The target is a PadR family transcriptional regulator from Eubacteriales.

Target sequence: MELKLEQQFKKGALEMVLLSLIARQRSYGYELISRLQREGGGLFQETKEGTLYPILYRLEDEGLIESELASDSGRRVKKYYQITDLGLSALTERKSFWQSYKKVIDRLLEDAL

Starting antibody Fv, numbered sequentially along each chain: VH: EVQLQQSGAELVKPGASVKLSCKASGYSYKYHATHWVKQRPGQGLEWIGLIIPYNEKAYYNEKFKTRATLTVDKSSSTAYMQLSSLTSEDSAVYYCARRPRFVPGRLLGVWGTGTTVTVSS VL: QIVLTQSPALMAASPGEKVTITCSVSSSVNTYYLHWYQQKSETSPKPWIYGTSNLVSGVPIRFSGSGSGTSYSLTISSLEAEDAATYYCQQSSSLPYTFGGGTKLEIK

In silico complex, binder last:
Amino acid sequence: MELKLEQQFKKGALEMVLLSLIARQRSYGYELISRLQREGGGLFQETKEGTLYPILYRLEDEGLIESELASDSGRRVKKYYQITDLGLSALTERKSFWQSYKKVIDRLLEDAL
Amino acid sequence: EVQLQQSGAELVKPGASVKLSCKASGYSYKYHATHWVKQRPGQGLEWIGLIIPYNEKAYYNEKFKTRATLTVDKSSSTAYMQLSSLTSEDSAVYYCARRPRFVPGRLLGVWGTGTTVTVSS
Amino acid sequence: QIVLTQSPALMAASPGEKVTITCSVSSSVNTYYLHWYQQKSETSPKPWIYGTSNLVSGVPIRFSGSGSGTSYSLTISSLEAEDAATYYCQQSSSLPYTFGGGTKLEIK
Repeated sequence: MELKLEQQFKKGALEMVLLSLIARQRSYGYELISRLQREGGGLFQETKEGTLYPILYRLEDEGLIESELASDSGRRVKKYYQITDLGLSALTERKSFWQSYKKVIDRLLEDAL
Repeated sequence: EVQLQQSGAELVKPGASVKLSCKASGYSYKYHATHWVKQRPGQGLEWIGLIIPYNEKAYYNEKFKTRATLTVDKSSSTAYMQLSSLTSEDSAVYYCARRPRFVPGRLLGVWGTGTTVTVSS
Repeated sequence: QIVLTQSPALMAASPGEKVTITCSVSSSVNTYYLHWYQQKSETSPKPWIYGTSNLVSGVPIRFSGSGSGTSYSLTISSLEAEDAATYYCQQSSSLPYTFGGGTKLEIK
């Protein structure tokens, strides 16, 4: 019951979190999963490619990220994602909303008002 | 590949307004912004703000927020900056710059030649 | 806002000398978002080094960049007359983007 509720909250935030990770540094899919697991404090340990890539495709389709095939060290070609300026604009708005949302929810959960 | 063509020099009176233009020739990536940068004679660079053509949203350095207005005409690939209530402190070269597609680090990879604004005393 | 402080503001050096210009950043930034521009008299700034250490195409290999966190530098291994210019560091980690005050490099 509590684990399922926790999963619901994670789903609601995952797109914004992925956009934020890409904004910090360009990444490819496996690296994003690793970064999410490493930096997520245990919350995103079960995030998998089947969840990740549909979000990346949607973000790219919306123009919030862009991808390019590139190689590091000249060996293996990987699909790198980086945030667009439109994506930065969207991230800024989503972070502002999250802060306002968080403040209201915290206040309502803390006491009657 | 993209080149930025800026409008010609402006000589204006204190208290007036000026509208500068920056036209992209060649490929212009709609999800990246046109940035504006001020440089006073013999001084450094100040970032004024950016405007994104796709959604026409602008973001400003707080220092310029009340007097600068950024707009874009997507049909002509032209970005504009209007400065109001001009003073001698506004005498400067104003550059536009763009982030090319796929350039990492949000580098301002393409710059216009600048527009000189002189506010007569 | 992230403040970038360049040192020195002005320097002169002879051809062949090693030159190092520093950029101190008021709060830590990711190395991918620290850049250098070269500007010569009456021309627009030119992108020179991006992401701390990557040379823009056409930049001579005598230029290098390094740093992390709050401390960054641009180095010219053997100064040439054409390197006389003002160099600016810039961060694109967060808005507003900010520039260092510049380092004017003159040839003796």

All structures here are computed, and every effect on binding is a prediction drawn from the modelled interface, not a measurement.

## Candidate 1: heavy Y31L/R106E

The predicted effect of heavy Y31L/R106E is negative. Heavy L31 keeps the backbone hydrogen bonds to target D85 and L86 but loses the tyrosine's packing against L86. Heavy E106 still rests on target L88, yet glutamate cannot replace arginine as a donor to the backbone of target A23. Heavy F102 also loses its backbone bond to target E66. Either mutation could be responsible, and the starting design remains the running best.

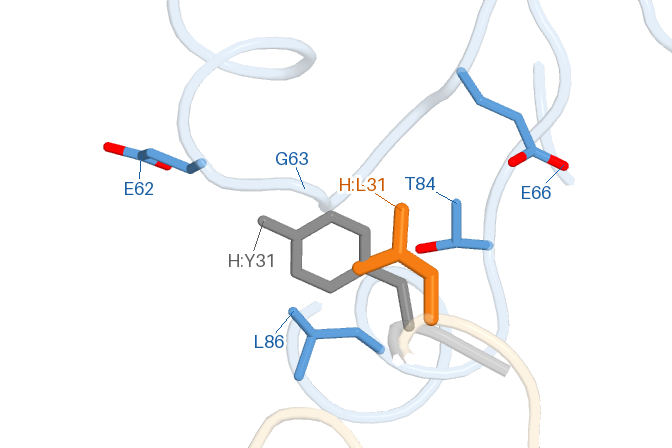
Heavy Y31L near target G63, T84 and L86, with the old side chain gray, the new one orange and target residues blue. In every panel, a dashed line is a polar contact in that particular model; the description keeps to bonds found in a majority of the models.

## Candidate 2: heavy Y31L/R99S

Heavy Y31L/R99S has a strongly negative predicted effect, and the antibody no longer docks in a reliable position. In the running best, heavy R99 reaches from CDR-H3 to form a salt bridge with target D85 and a hydrogen bond to the backbone of I83. Serine has neither the charge nor the length for this. Since heavy Y31L was compatible with docking in candidate 1, suspicion falls mainly on the missing arginine.

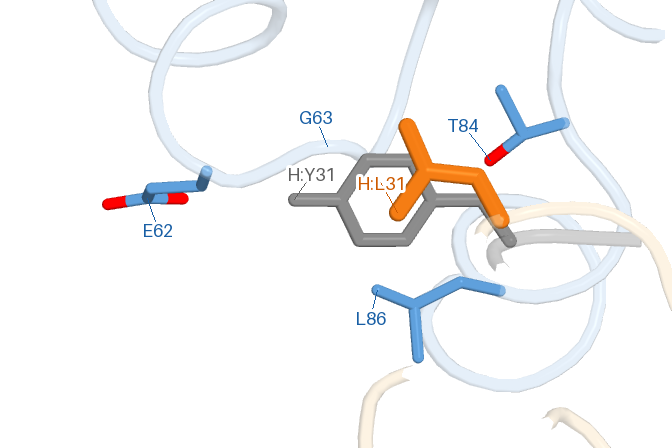
Heavy Y31L with target E62, G63, T84 and L86.

## Candidate 3: heavy Y31L/F102W

For heavy Y31L/F102W, the predicted effect is negative. Heavy F102 lies against target E66 and E68 on a strand, with a backbone bond to E66. The larger tryptophan gives up E66 and instead touches target R26, E68, Y80 and Q82, while heavy R101 gains a salt bridge to E68. Heavy L31 keeps its backbone bonds but packs only against target G63. The new contacts apparently do not make up for the losses, and neither mutation is kept.

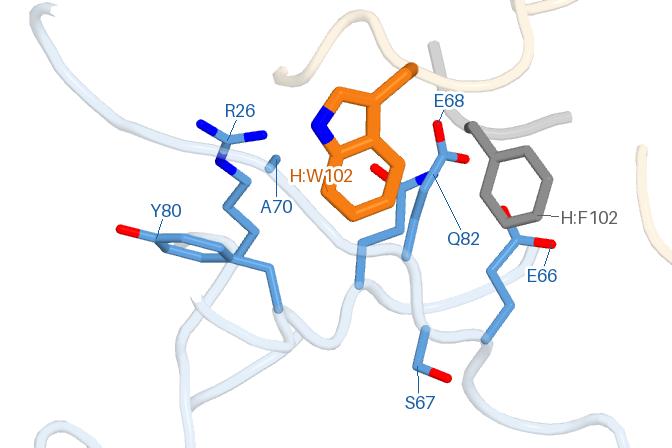
Heavy F102W among target R26, E66, E68, Y80 and Q82.

## Candidate 4: heavy A33G, light Y33F

Heavy A33G with light Y33F gives a positive predicted effect. In CDR-H1, glycine drops the methyl group that touched target D85 while preserving the backbone bond to it. Heavy H35 now hydrogen bonds to D85, heavy L50 packs against it, and heavy R99 adds a salt bridge to target E66. Removing the methyl may let the aspartate settle deeper.

Light F33, lacking a hydroxyl, loses the bonds to the backbone of target A23 and R24 and packs against R24 and Q25. The two contributions cannot be separated, and both mutations enter the running best.

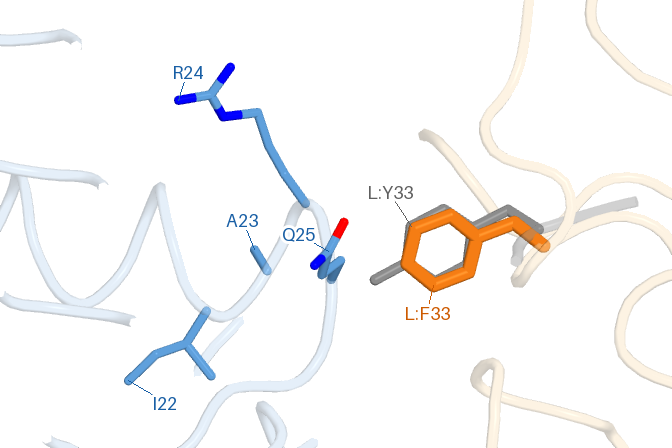
Light Y33F beside target A23, R24 and Q25.

## Candidate 5: heavy Y31H/R99G

With heavy Y31H/R99G, the predicted effect is strongly negative. Heavy H31 reproduces the tyrosine's contacts, whereas heavy G99 makes no lasting contact with the target. Gone are the arginine's salt bridges to target E66 and D85, its bond to the I83 backbone and its packing on T84. Heavy H35 and L50 also let go of D85, and a new bond from heavy H32 to target E66 does not compensate. Together with candidate 2, this suggests that heavy R99 organizes the acidic center of the site.

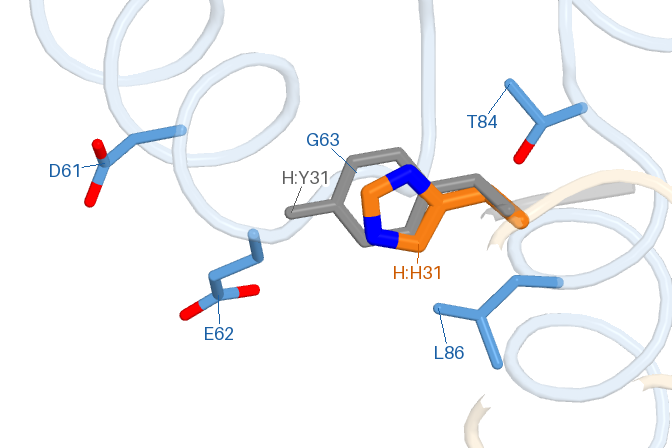
Heavy Y31H near target G63, T84 and L86.

## Candidate 6: heavy Y59F/R106D

A large negative effect is predicted for heavy Y59F/R106D. In CDR-H2, heavy F59 packs against target S89 and T92 but has no hydroxyl to bond with S89 and E93 on that helix. Heavy D106 loses the bond to the target A23 backbone and only grazes I83 and L88. Both acidic replacements at heavy 106 have now appeared in poorer candidates, so the long, hydrogen-donating arginine probably matters, although neither was tested alone.

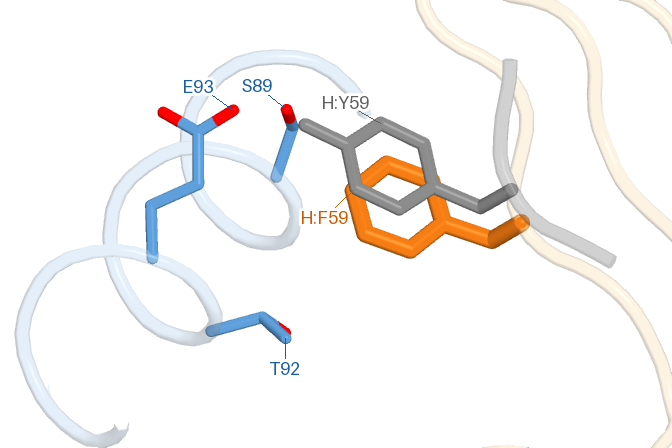
Heavy Y59F against target S89, T92 and E93.

## Candidate 7: heavy H32Y/F102T

Heavy H32Y/F102T comes out with a negative predicted effect. Heavy Y32 keeps the histidine's packing on target T84 and D85 and reaches further to bond with E66. Heavy T102, however, loses steady contact with target E66, S67 and E68, plausibly because threonine is too small to cover that strand. The light chain picks up contacts around target A23, R24 and L88, while CDR-H2 sheds some with D85, L86 and S89. The running best is unchanged.

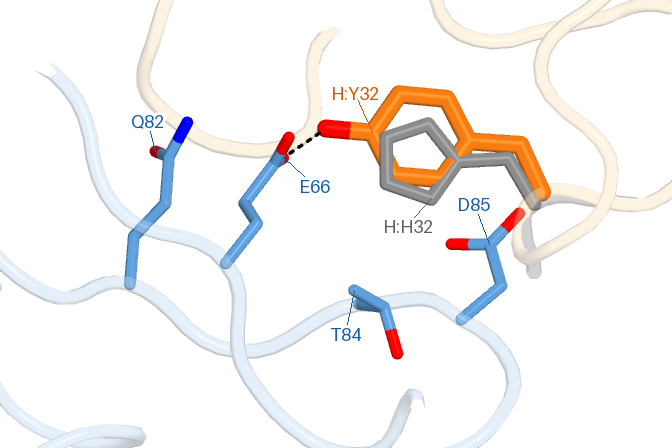
Heavy H32Y with target E66, T84 and D85.

## Candidate 8: heavy G33E/Y59F

The predicted effect of heavy G33E/Y59F is strongly negative, with no dependable model of the complex. The backbone of heavy G33 bonds directly to target D85, so a glutamate here would be expected to bring both crowding and charge repulsion. Heavy Y59F again removes the hydroxyl that serves target S89 and E93, but it did not prevent docking in candidate 6, making the glutamate the likelier cause.

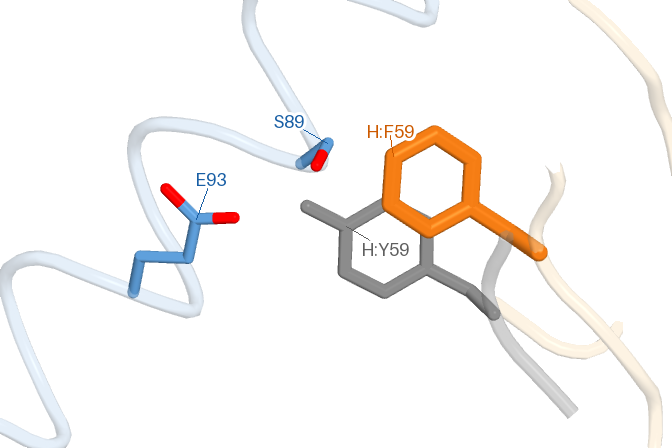
Heavy Y59F beside target S89 and E93.

## Candidate 9: heavy H32Q/Y54E

For heavy H32Q/Y54E, the predicted effect is positive. Heavy Q32 stays against target T84 and trades the histidine's packing on D85 for a hydrogen bond to its backbone, a job that suits a flexible amide. Heavy E54 packs against target L86 as the tyrosine did, so an aromatic ring seems unnecessary there. Heavy R99 loses its salt bridge to target E66, and the contacts only partly explain the gain. Both mutations join the running best.

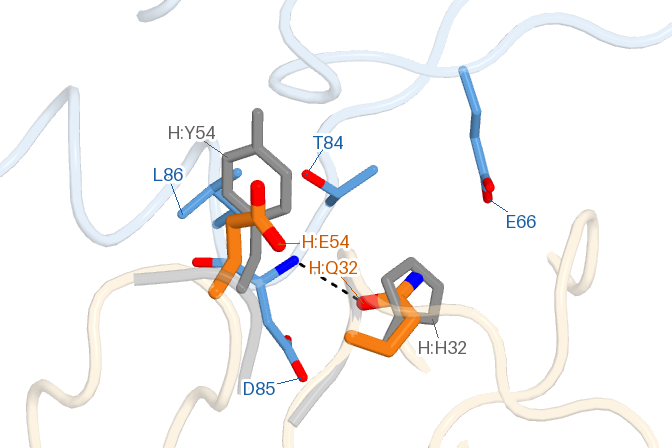
Heavy H32Q and Y54E around target T84, D85 and L86.

## Candidate 10: heavy N55D/Y59V

Heavy N55D/Y59V is neutral in its predicted effect. Heavy D55 still packs against target L86 and heavy V59 against S89, but both positions lose their hydrogen bonds to S89. Elsewhere, heavy R99 regains its salt bridge to target E66, which may offset the loss. The heavy Y59 hydroxyl thus looks dispensable here, which cautions against blaming it for candidates 6 and 8. Neither mutation is carried forward.

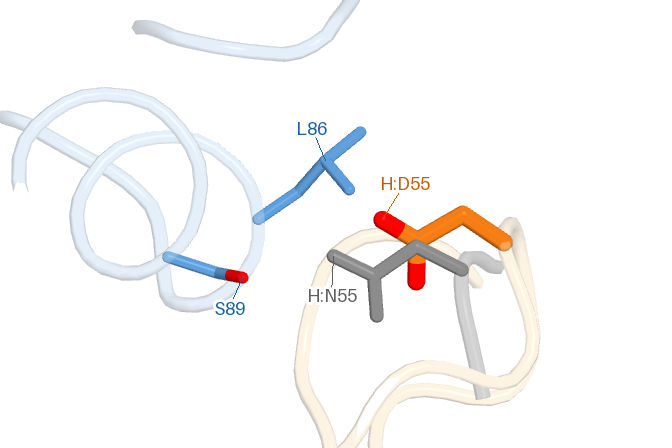
Heavy N55D next to target L86 and S89.

## Candidate 11: heavy G33R/F102H

Heavy G33R/F102H has a large negative predicted effect and leaves the binding mode unresolved. An arginine near target D85 might seem complementary, but heavy G33 approaches through its backbone, and heavy H35 and R99 already engage the aspartate. There is probably no room for a long side chain. Heavy F102H also changes the ring covering target E66, S67 and E68, so it may share responsibility.

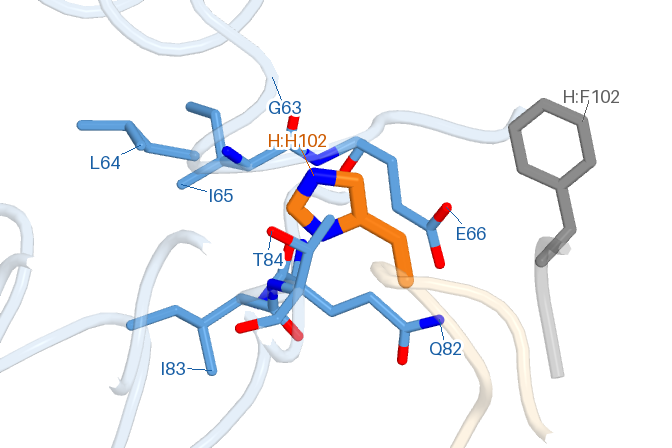
Heavy F102H near target E66, Q82 and T84, with the variant laid onto the earlier design's pose.

## Candidate 12: heavy G33Y/F102T

The prediction for heavy G33Y/F102T is a strongly negative effect, again without a trustworthy docked structure. Threonine at heavy 102 gave up the strand around target E66 in candidate 7, yet that complex held together. Acidic, basic and aromatic replacements of heavy G33 have now all accompanied a loss of docking, which points to size more than charge as the problem beside target D85.

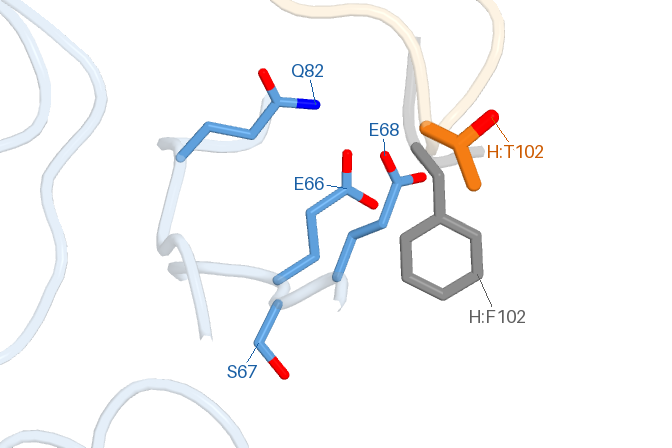
Heavy F102T near target E66, S67 and E68, with the variant superimposed on the earlier design's pose.

## Candidate 13: heavy Y29S/K57A

With heavy Y29S/K57A, the predicted effect is neutral. Heavy S29 cannot sustain the tyrosine's hydrogen bond to target E66, and heavy A57 gives up the salt bridge to E93, only brushing S89. Heavy F102 also loses hold of target E66. The contacts do not explain why this costs so little, though exposed polar interactions often gain little over contact with water. The running best stands.

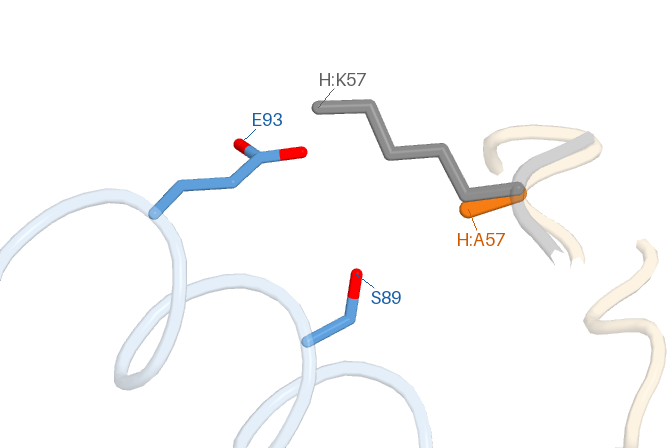
Heavy K57A near target S89 and E93.

## Candidate 14: heavy Y31G, light Y32E

Heavy Y31G with light Y32E yields a positive predicted effect. Heavy G31 sheds the ring's packing on target E62, G63, T84 and L86 but makes backbone bonds to both D85 and L86. Neighboring heavy K30 now bonds to the target D61 backbone and packs against G63. Glycine may give the loop room or flexibility that leucine and histidine could not.

Light E32 gives up the tyrosine's bond to target Q82, packs against Q25 and R26, and bonds to the R26 backbone. An acid plausibly suits this basic loop, although no salt bridge appears. Heavy R99 recovers its bridge to target E66, while heavy F102 loses contact with that residue. Both mutations are kept, with their individual shares unknown.

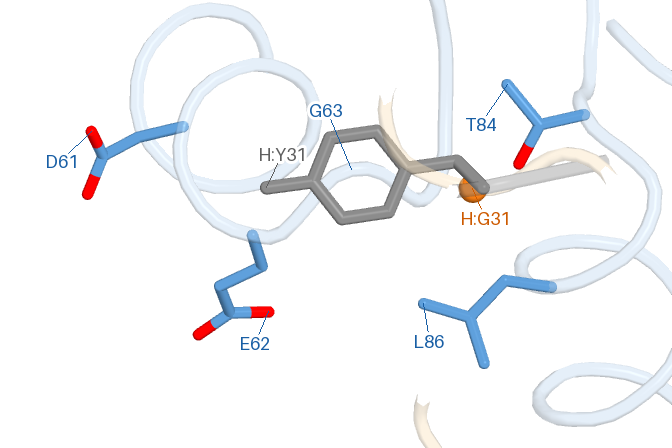
Heavy Y31G with target D61, E62, G63, T84 and L86.

## What the predictions favor

Candidate 14 is the best design overall, carrying heavy Y31G/H32Q/A33G/Y54E and light Y32E/Y33F. Its modelled interface is confident, and it is predicted to be far better than the start.

Final sequence: VH: EVQLQQSGAELVKPGASVKLSCKASGYSYKGQGTHWVKQRPGQGLEWIGLIIPENEKAYYNEKFKTRATLTVDKSSSTAYMQLSSLTSEDSAVYYCARRPRFVPGRLLGVWGTGTTVTVSS VL: QIVLTQSPALMAASPGEKVTITCSVSSSVNTEFLHWYQQKSETSPKPWIYGTSNLVSGVPIRFSGSGSGTSYSLTISSLEAEDAATYYCQQSSSLPYTFGGGTKLEIK

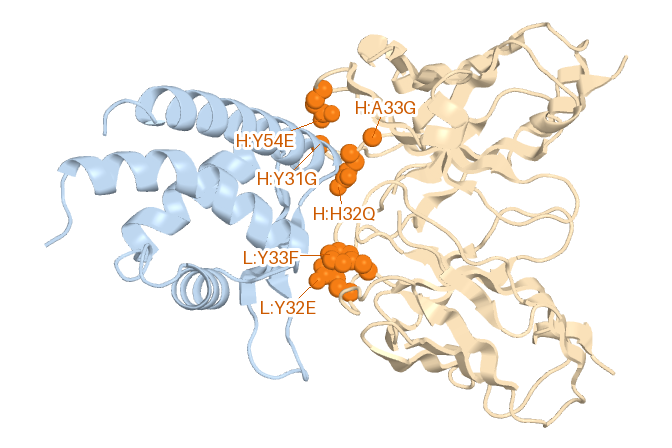
The whole final complex, with the target pale blue, the binder pale orange and side chains that differ from the start shown as orange spheres.

The predictions favor a binder built around target D85 and L86. CDR-H1 meets them largely through backbone bonds, with glycines at heavy 31 and 33 and glutamine between. Heavy H35 hydrogen bonds to target D85, heavy L50 and I52 pack against it, and the long, positive heavy R99 links it to target E66 and the I83 backbone.

Around this center, the favored arrangement keeps arginine at heavy 106 for target A23 and L88, phenylalanine at heavy 102 over target S67 and E68, and CDR-H3 backbone bonds to target Q82. Light E32 and F33 cover target R24 to R26. Heavy 29, 55, 57 and 59 appear more forgiving, at least in the neutral pairs tried.

Although every mutation was tested with a partner, the predictions argue most clearly against bulk at heavy 33 and against shortening heavy R99. They also disfavor acids at heavy 106 and, less firmly, replacing heavy F102.